A nanobody against the gas vesicle protein GvpG

The nanobody covers a largely helical surface of GvpG from Brockia lithotrophica. A run of glutamates crosses this surface, with exposed tryptophans at one end and a patch of phenylalanine, leucine and serine at the other. Every structure and every statement about binding here comes from computation, not experiment.

Target sequence: MDAGTSDSIFYVRELLARFGARIYLGKRQWELEWMEEELDELFESGLILREEYLKAKRILSRELRELAHTSDVSESPAEGE

Starting nanobody: QVQLVESGGGVVQPGRSLRLSCAASGSDFIIRHGGWYRQAPGKQRELVASIVVINGITNYADSVKGRFTISRDNSKNTMYLQMNSLKPEDTAVYYCYATVRYPSPDYPRRLERYWGQGTQVTVSS

Folding the sequences together gives this model.
């Protein structure tokens, strides 16, 4: 995944930021889940285009799948010891 | 939990106005999004207006743009739908909704949507 490209988590963060949804929780899984919830709400409420929604959903699904695949990933502070 | 109570519906002649209110009650919730749906007899429920509470960005169905205005009270937890230039096609049961989060020191709670009971608006020709 390329940082700063239109096909990255940055795209989703910028999309959500347009509506005041800036999600920083310290745990990547929690952030991705919250982002998806806000994204679904914005689409259901007619506030974003179908194209924007589908692109953001694909990115979030990929990120969640990649996180689950690494199953050993810990966002804990003990990492690296 | 959160309860939403609508008021302000009624029977009016075409061209008149109504103002619907939606009051949220409960404890320890933060409203993130809100809006109004309507359902006419034999039709699917359709979105009428929505608002993002934190920054006031709104959306309207094409059929009501320029006639309806959604707003929220600065004292919080109450939303309004001002309906001007009403038409017979606006006849429906109007349902408010609010999508909320509950603050928590633990794992963040999921976004939850709540609905009002519905208030009838009838525009008789």
């Amino acid at each position: 995944m390329d940082a700063g490209t239109s096909d990255s988590i940055f795209y989703v963060r910028e999309l959500l930021a347009r509506f005041g949804a800036r999600i920083y929780l310290g745990k990547r899984q929690w952030e991705l889940e919250w982002m998806e919830e806000e994204l679904d709400e914005l689409f259901e409420s007619g506030l974003i285009l179908r194209e924007e929604y589908l692109k953001a959903k694909r990115i979030l699904s990929r990120e969640l799948r990649e996180l689950a695949h690494t199953s050993d990933v810990s966002e804990s502070p003990a990492e690296g010891e | 939990q959160v309860q939403l109570v609508e008021s302000g519906g009624g029977v009016v002649q075409p061209g008149r106005s109504l103002r619907l209110s939606c009051a949220a009650s409960g404890s320890d919730f933060i409203i993130r999004h809100g809006g109004w749906y309507r359902q006419a007899p034999g039709k699917q429920r359709e979105l009428v207006a929505s608002i993002v509470v934190i920054n006031g960005i709104t959306n309207y169905a094409d059929s009501v743009k320029g006639r309806f205005t959604i707003s929220r009270d600065n004292s919080k937890n109450t939303m309004y739908l001002q309906m001007n230039s009403l038409k017979p096609e606006d006849t429906a049961v109007y349902y408010c909704y609010a999508t909320v989060r509950y603050p928590s020191p633990d794992y963040p709670r999921r976004l939850e949507r709540y609905w009002g009971q519905g208030t009838q608006v009838t525009v008789s020709s």

Residues are numbered sequentially along each chain, without an antibody numbering scheme. At the start, the binder's CDR1 faces target E38, E41 and L42, and its CDR2 lies over F19 and the stretch from S45 to L47. CDR3 follows the target helix from W30 to S45.

The variant with I54->V and Y107->R is thought to be better able to bind the target than the starting design. In CDR2, I54 only grazes target F19 and G20, whereas the smaller valine settles against G20. In CDR3, arginine keeps the tyrosine's contact with target W30 and turns a hydrogen bond to E33 into a salt bridge. Its long, positively charged side chain suits an aromatic ring beside an acid. Either mutation may account for the gain, which comes although binder R110 loses its salt bridge to E37. Both are carried forward.

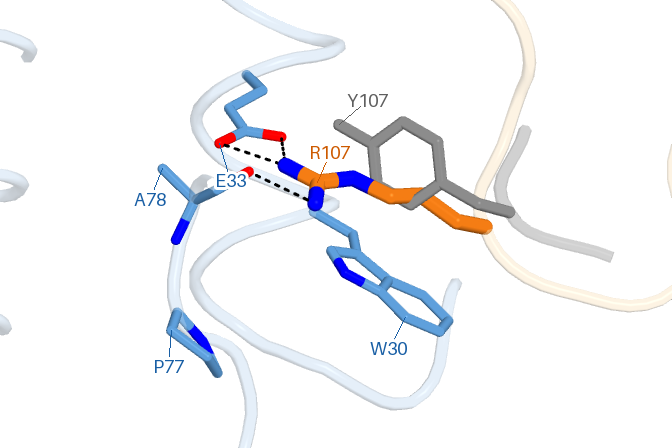
Y107->R near target W30 and E33, with the old side chain gray, the new one orange and target residues blue. These views use one predicted model apiece and draw its polar contacts as dashes; the text counts only contacts that most of the models share.

Against this best design so far, R32->K with I57->Q is predicted to be far worse. Binder R32 in CDR1 forms a salt bridge with target E38, and I57 in CDR2 rests on F19. The variant has no reliable pose, so its contacts are unknown. Lysine keeps the charge but lacks arginine's broad hydrogen-bonding head, and glutamine is a more polar neighbour for a phenyl ring; either could be costly.

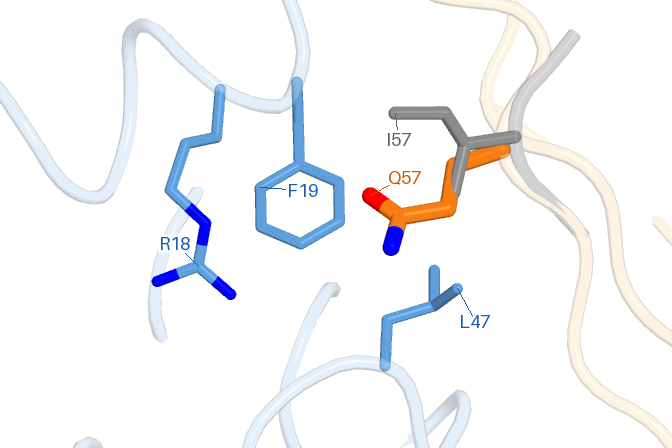
I57->Q near target R18, F19 and L47, with the variant laid onto the earlier design's pose.

Per the model, N55->D with R107->F probably impairs recognition of the target severely. At CDR2 position 55, aspartate stays on target F19 but shifts a hydrogen bond from the backbone of R18 to that of G20. F107 still lies against W30 but cannot pair with E33, and binder P108 loses target L25. Adding a negative charge and removing a positive one plausibly both work against binding to so acidic a surface.

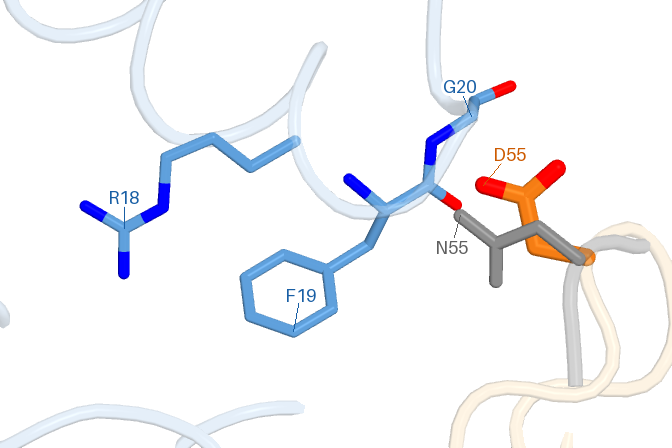
N55->D beside target R18, F19 and G20.

With S50->G, T99->N, R107->S and R110->K, predicted binding weakens sharply, and no dependable pose emerges. Glycine removes the CDR2 side chain that sits against target S45, where S50 also hydrogen-bonds to the backbone. In CDR3, asparagine reshapes a partner of E41, and serine is probably too short to span W30 and E33. R110 has little contact to lose. The blame cannot be divided among these mutations.

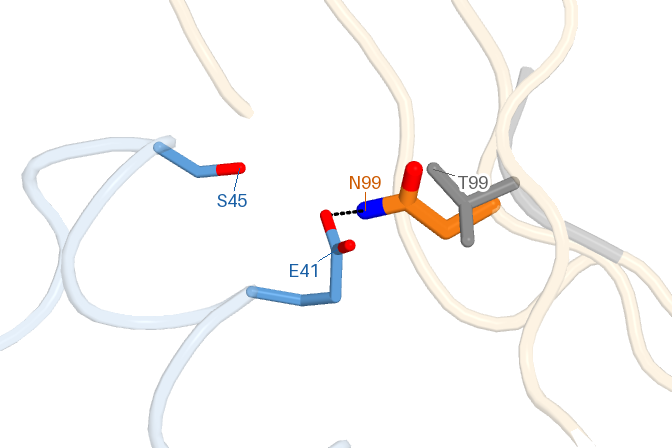
T99->N near target E41 and S45.

Swapping in D106->S and R109->Y is expected to make a much weaker binder. Both CDR3 positions are peripheral beforehand, and residue 106 merely brushes target W30 in either form. Y109 goes further than the arginine, which skims E37: it lies against W34 and hydrogen-bonds to W34 and E38. However, binder P108 loses W34 and R101 loses its salt bridge to E37. The tyrosine may win its contacts by displacing more useful ones.

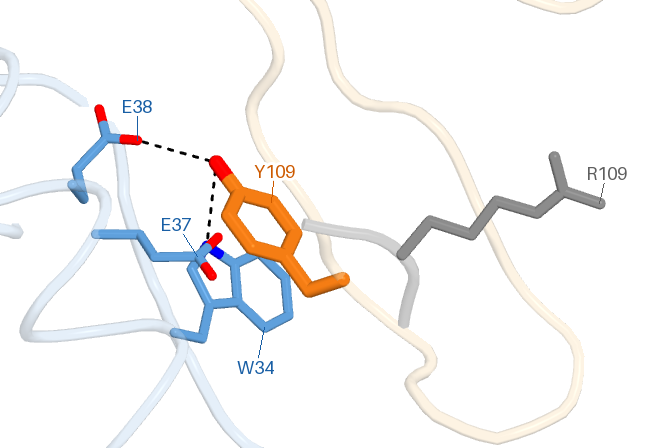
R109->Y near target W34, E37 and E38, with the old binder laid onto the new pose.

The R107->Y and P108->F variant is thought to be less able to bind. Binder P108 nestles among target L25, W30 and W34, but phenylalanine keeps only W30. Y107 touches L25 and W30 while giving up the salt bridge to E33. Proline's compact ring, which also restrains the loop, may fit this hydrophobic cluster better than a larger aromatic group.

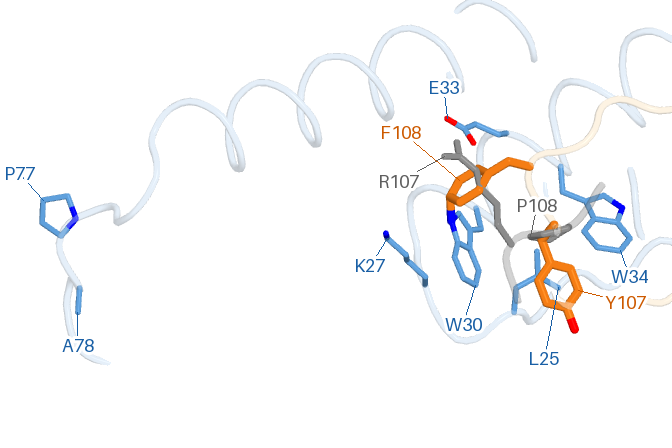
R107->Y and P108->F near target L25, W30, E33 and W34.

V54->T with T99->S is computed to bind worse than the best design so far. Threonine is about the size of valine but polar, and it leaves target G20 for a glancing contact with F19. S99 retains both the hydrogen bond and the close contact with E41, which binder L111 now also touches. The visible loss is at position 54, although the two mutations are not tested separately.

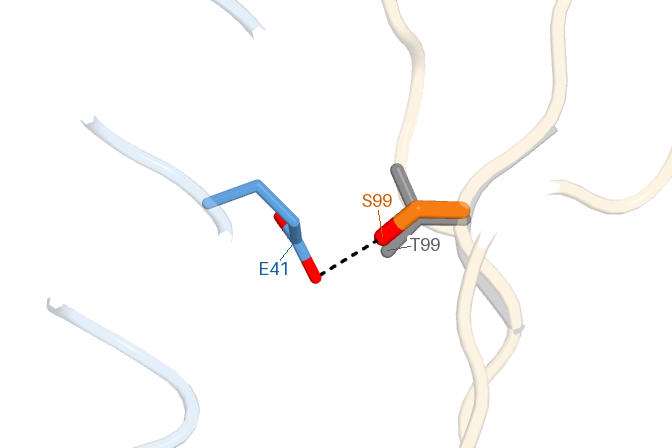
T99->S beside target E41.

The model suggests that R32->G, Y97->F, T99->S and R107->Y together greatly impair recognition. Glycine abandons the salt bridge to target E38, and F97 in CDR3 lacks the hydroxyl that bonded to S45. S99 now scarcely reaches E41, while Y107 leaves W30 and E33 and just grazes W34. Binder H33 trades its hydrogen bond to E38 for one to S45, and residues 54 and 55 lose their hold on G20 and F19. With so many polar links gone, the binder appears to shift, and new contacts from H33 and V52 to target L47 do not compensate.

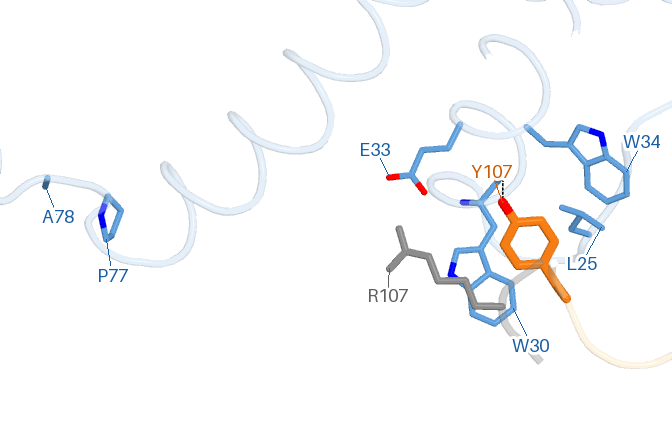
R107->Y near target L25, W30, E33 and W34.

With I57->V, R101->H, D106->I and L111->F, modelled binding weakens. V57 still meets target F19, and residue 106 stays at the fringe of W30. F111 keeps the leucine's contacts with E37 and E38 and adds W34. H101 also touches W34, but this shorter, mostly neutral side chain loses arginine's salt bridges to E37 and E38. That loss is a likely contributor, even though binder R110 regains its salt bridge to E37.

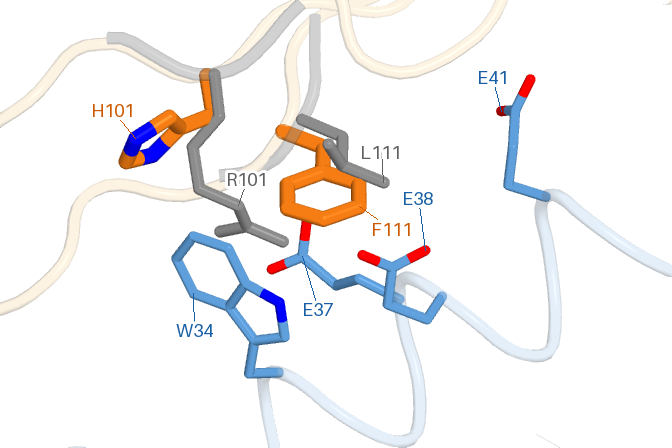
L111->F and R101->H near target W34, E37, E38 and E41.

Introducing T99->S and R110->P is predicted to give a stronger binder. Serine engages target E41 as threonine does, and proline, like the arginine before it, hardly contacts E37. The differences lie nearby: binder Y97 moves its hydrogen bond from S45 to E41, and L111 moves its side-chain contact from E38 to E41. Proline may steady CDR3 in a useful shape, but the contacts do not settle the cause, and T99->S has also appeared in less favorable variants. Both mutations join the best design so far.

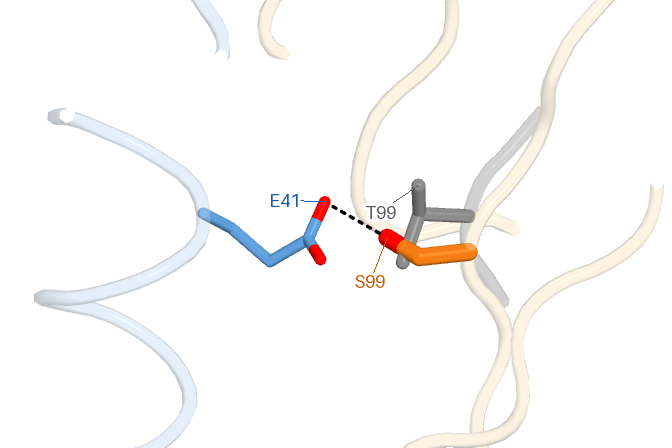
T99->S next to target E41.

The variant carrying R101->Y and L111->K is thought to be far less able to bind. Y101 loses the salt bridge to target E37 and most of the contact with W34. K111 keeps the backbone hydrogen bond to E37 and gains a salt bridge to E38, but no longer covers E41, which binder Y97 also releases. Binder H33 and N55 pick up contacts with E38 and R18. The net charge is unchanged, which suggests that the placement of a positive group matters.

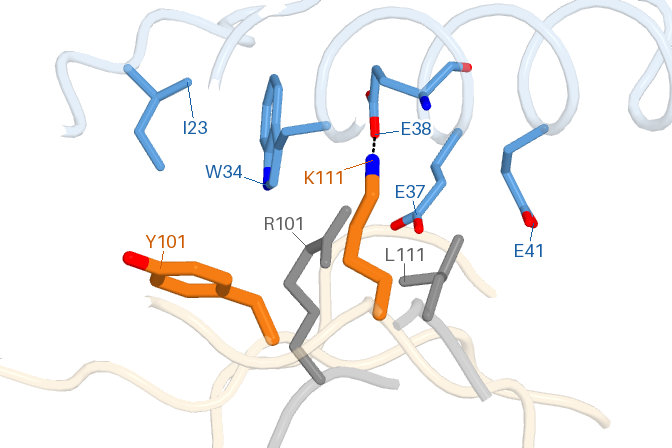
L111->K and R101->Y near target W34, E37, E38 and E41.

The prediction for I57->K, Y97->F, P110->L and L111->M is far worse than for the best design so far. The mutations put a charge beside target F19, remove the hydroxyl that bonds to E41, free the backbone at position 110 and make the side chain over E37 and E41 more flexible. The variant cannot be placed with any certainty, so these remain only possible causes.

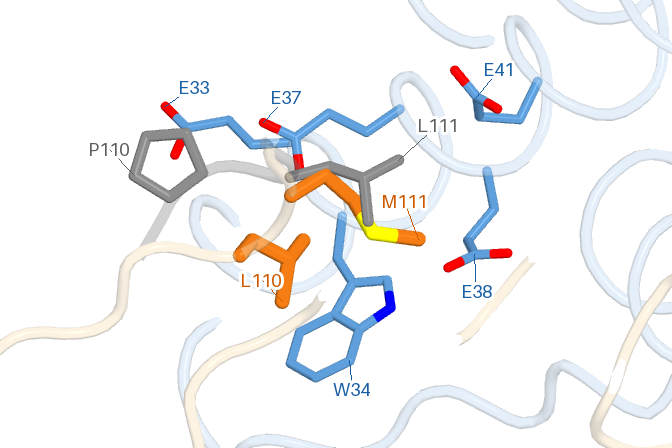
L111->M and P110->L near target W34, E37, E38 and E41, with the variant laid onto the earlier design's pose.

According to the model, P108->L with L111->T probably does great harm to recognition. This variant also lacks a trustworthy pose. Leucine at 108 remains hydrophobic but gives up proline's rigidity among target L25, W30 and W34. Threonine at 111 could still offer a backbone hydrogen bond to E37, but has less hydrocarbon to lay along the stems of E37 and E41.

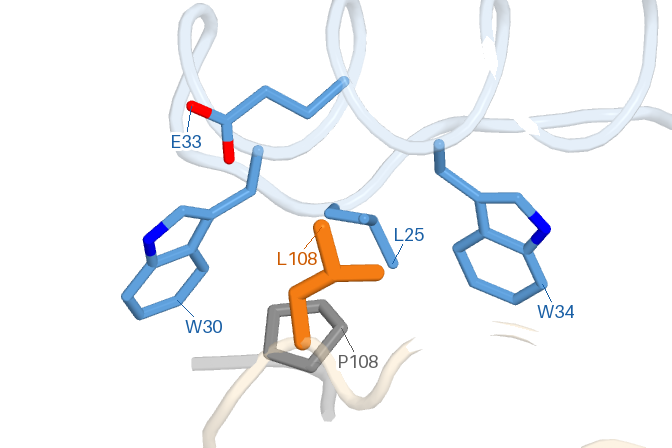
P108->L near target L25, W30, E33 and W34.

With H33->F and R107->Y, predicted binding holds about steady. In CDR1, phenylalanine loses histidine's hydrogen bond to target E38 but lies across E38, E41 and L42. Y107 loses the salt bridge to E33 and only skims W30. Elsewhere, binder V52 reaches target L47, N55 bonds to the backbone of R18, and Y97 switches from E41 to S45. Gains may be offsetting losses, and R107 is apparently not indispensable. Neither mutation is kept.

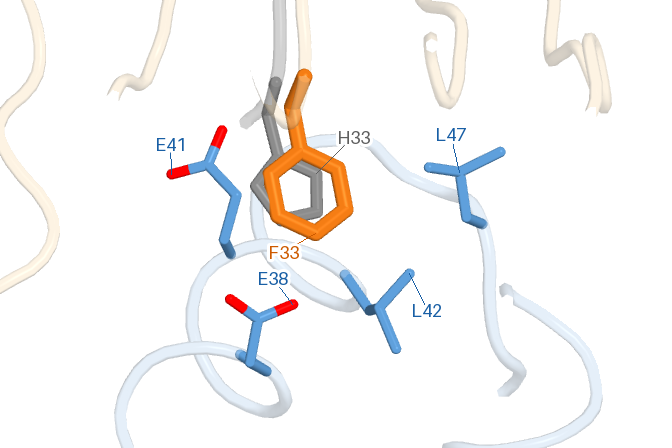
H33->F among target E38, E41, L42 and L47.

Swapping in T58->I and P108->Y is expected to leave a weaker binder. CDR2 residue 58 stays at the edge of target L47 either way. Y108 touches W30, E33 and W34 and hydrogen-bonds to E37 and the W34 backbone. Yet it loses L25, binder R107 loses both W30 and E33, and N59 no longer rests on G46. Much as with tyrosine at 109, a bulky ring seems to gain contacts at its neighbour's expense.

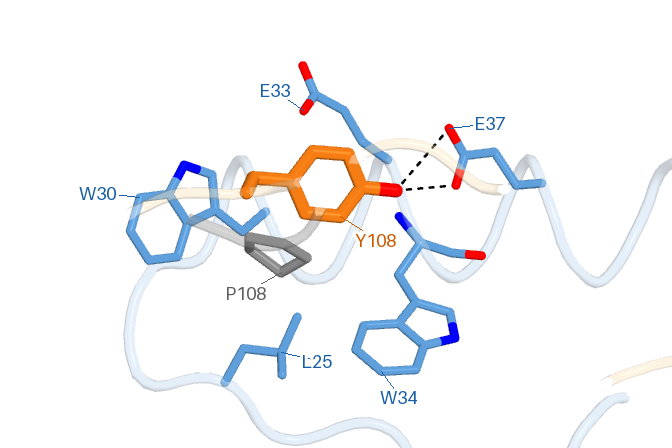
P108->Y near target L25, W30, E33, W34 and E37.

The variant with H33->Y, S104->T, R109->S and E112->I is thought to be better able to bind. Y33 combines phenylalanine's coverage of target E38, E41 and L42 with a hydrogen bond to E38, as histidine had. In CDR3, residues 104 and 112 make no lasting target contact before or after, and S109 just brushes E37. Binder framework residue Y37 gains a hydrogen bond to the E44 backbone, V52 reaches target L47 and Y97 returns from E41 to S45, while N55 leaves F19. Y33 is the most visible explanation, but the other mutations could act through loop shape or charge. All four are kept.

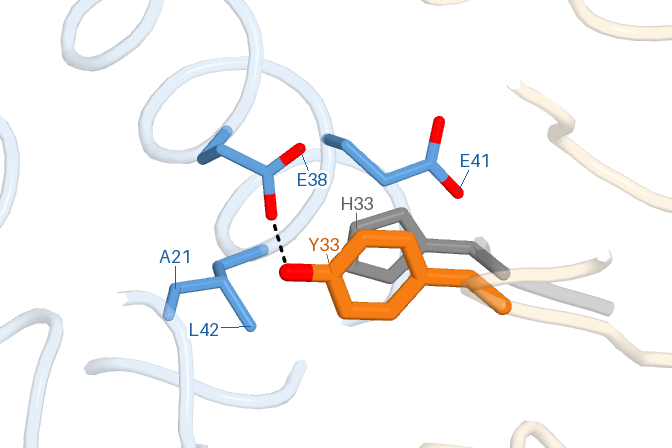
H33->Y among target A21, E38, E41 and L42.

This design is the best overall and is predicted to bind far better than the starting one, with a confidently modelled interface. It carries H33->Y, I54->V, T99->S, S104->T, Y107->R, R109->S, R110->P and E112->I.

Final nanobody: QVQLVESGGGVVQPGRSLRLSCAASGSDFIIRYGGWYRQAPGKQRELVASIVVVNGITNYADSVKGRFTISRDNSKNTMYLQMNSLKPEDTAVYYCYASVRYPTPDRPSPLIRYWGQGTQVTVSS

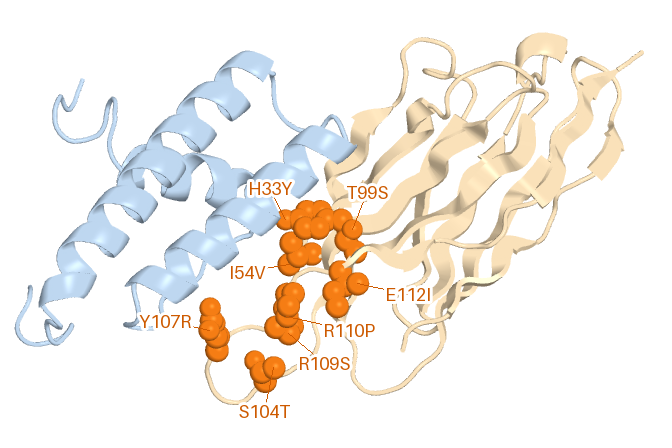
The final complex, with the target pale blue, the binder pale orange and side chains that differ from the start as orange spheres.

The predictions favor a binder that meets the target's glutamates with well-placed arginines: R32 at E38, R101 at E37 and E38, R113 at E41 and, less strictly, R107 at E33. They also favor covering the nonpolar parts of this surface, with proline at 108 among L25, W30 and W34, leucine at 111 along the glutamate stems, and aliphatic residues at 52 and 57 on F19. Position 33 suits an aromatic ring that can also hydrogen-bond to E38. Binder S50, N59, Y97 and S99 supply neutral hydrogen bonds to target E41, S45 and G46.

Because mutations come in groups, the cautions are inferences. The predictions disfavor replacing R32, R101 or P108, putting polar residues at 57, removing the hydroxyl of Y97, and adding bulky rings at 108 or 109, where new contacts accompany the loss of established ones.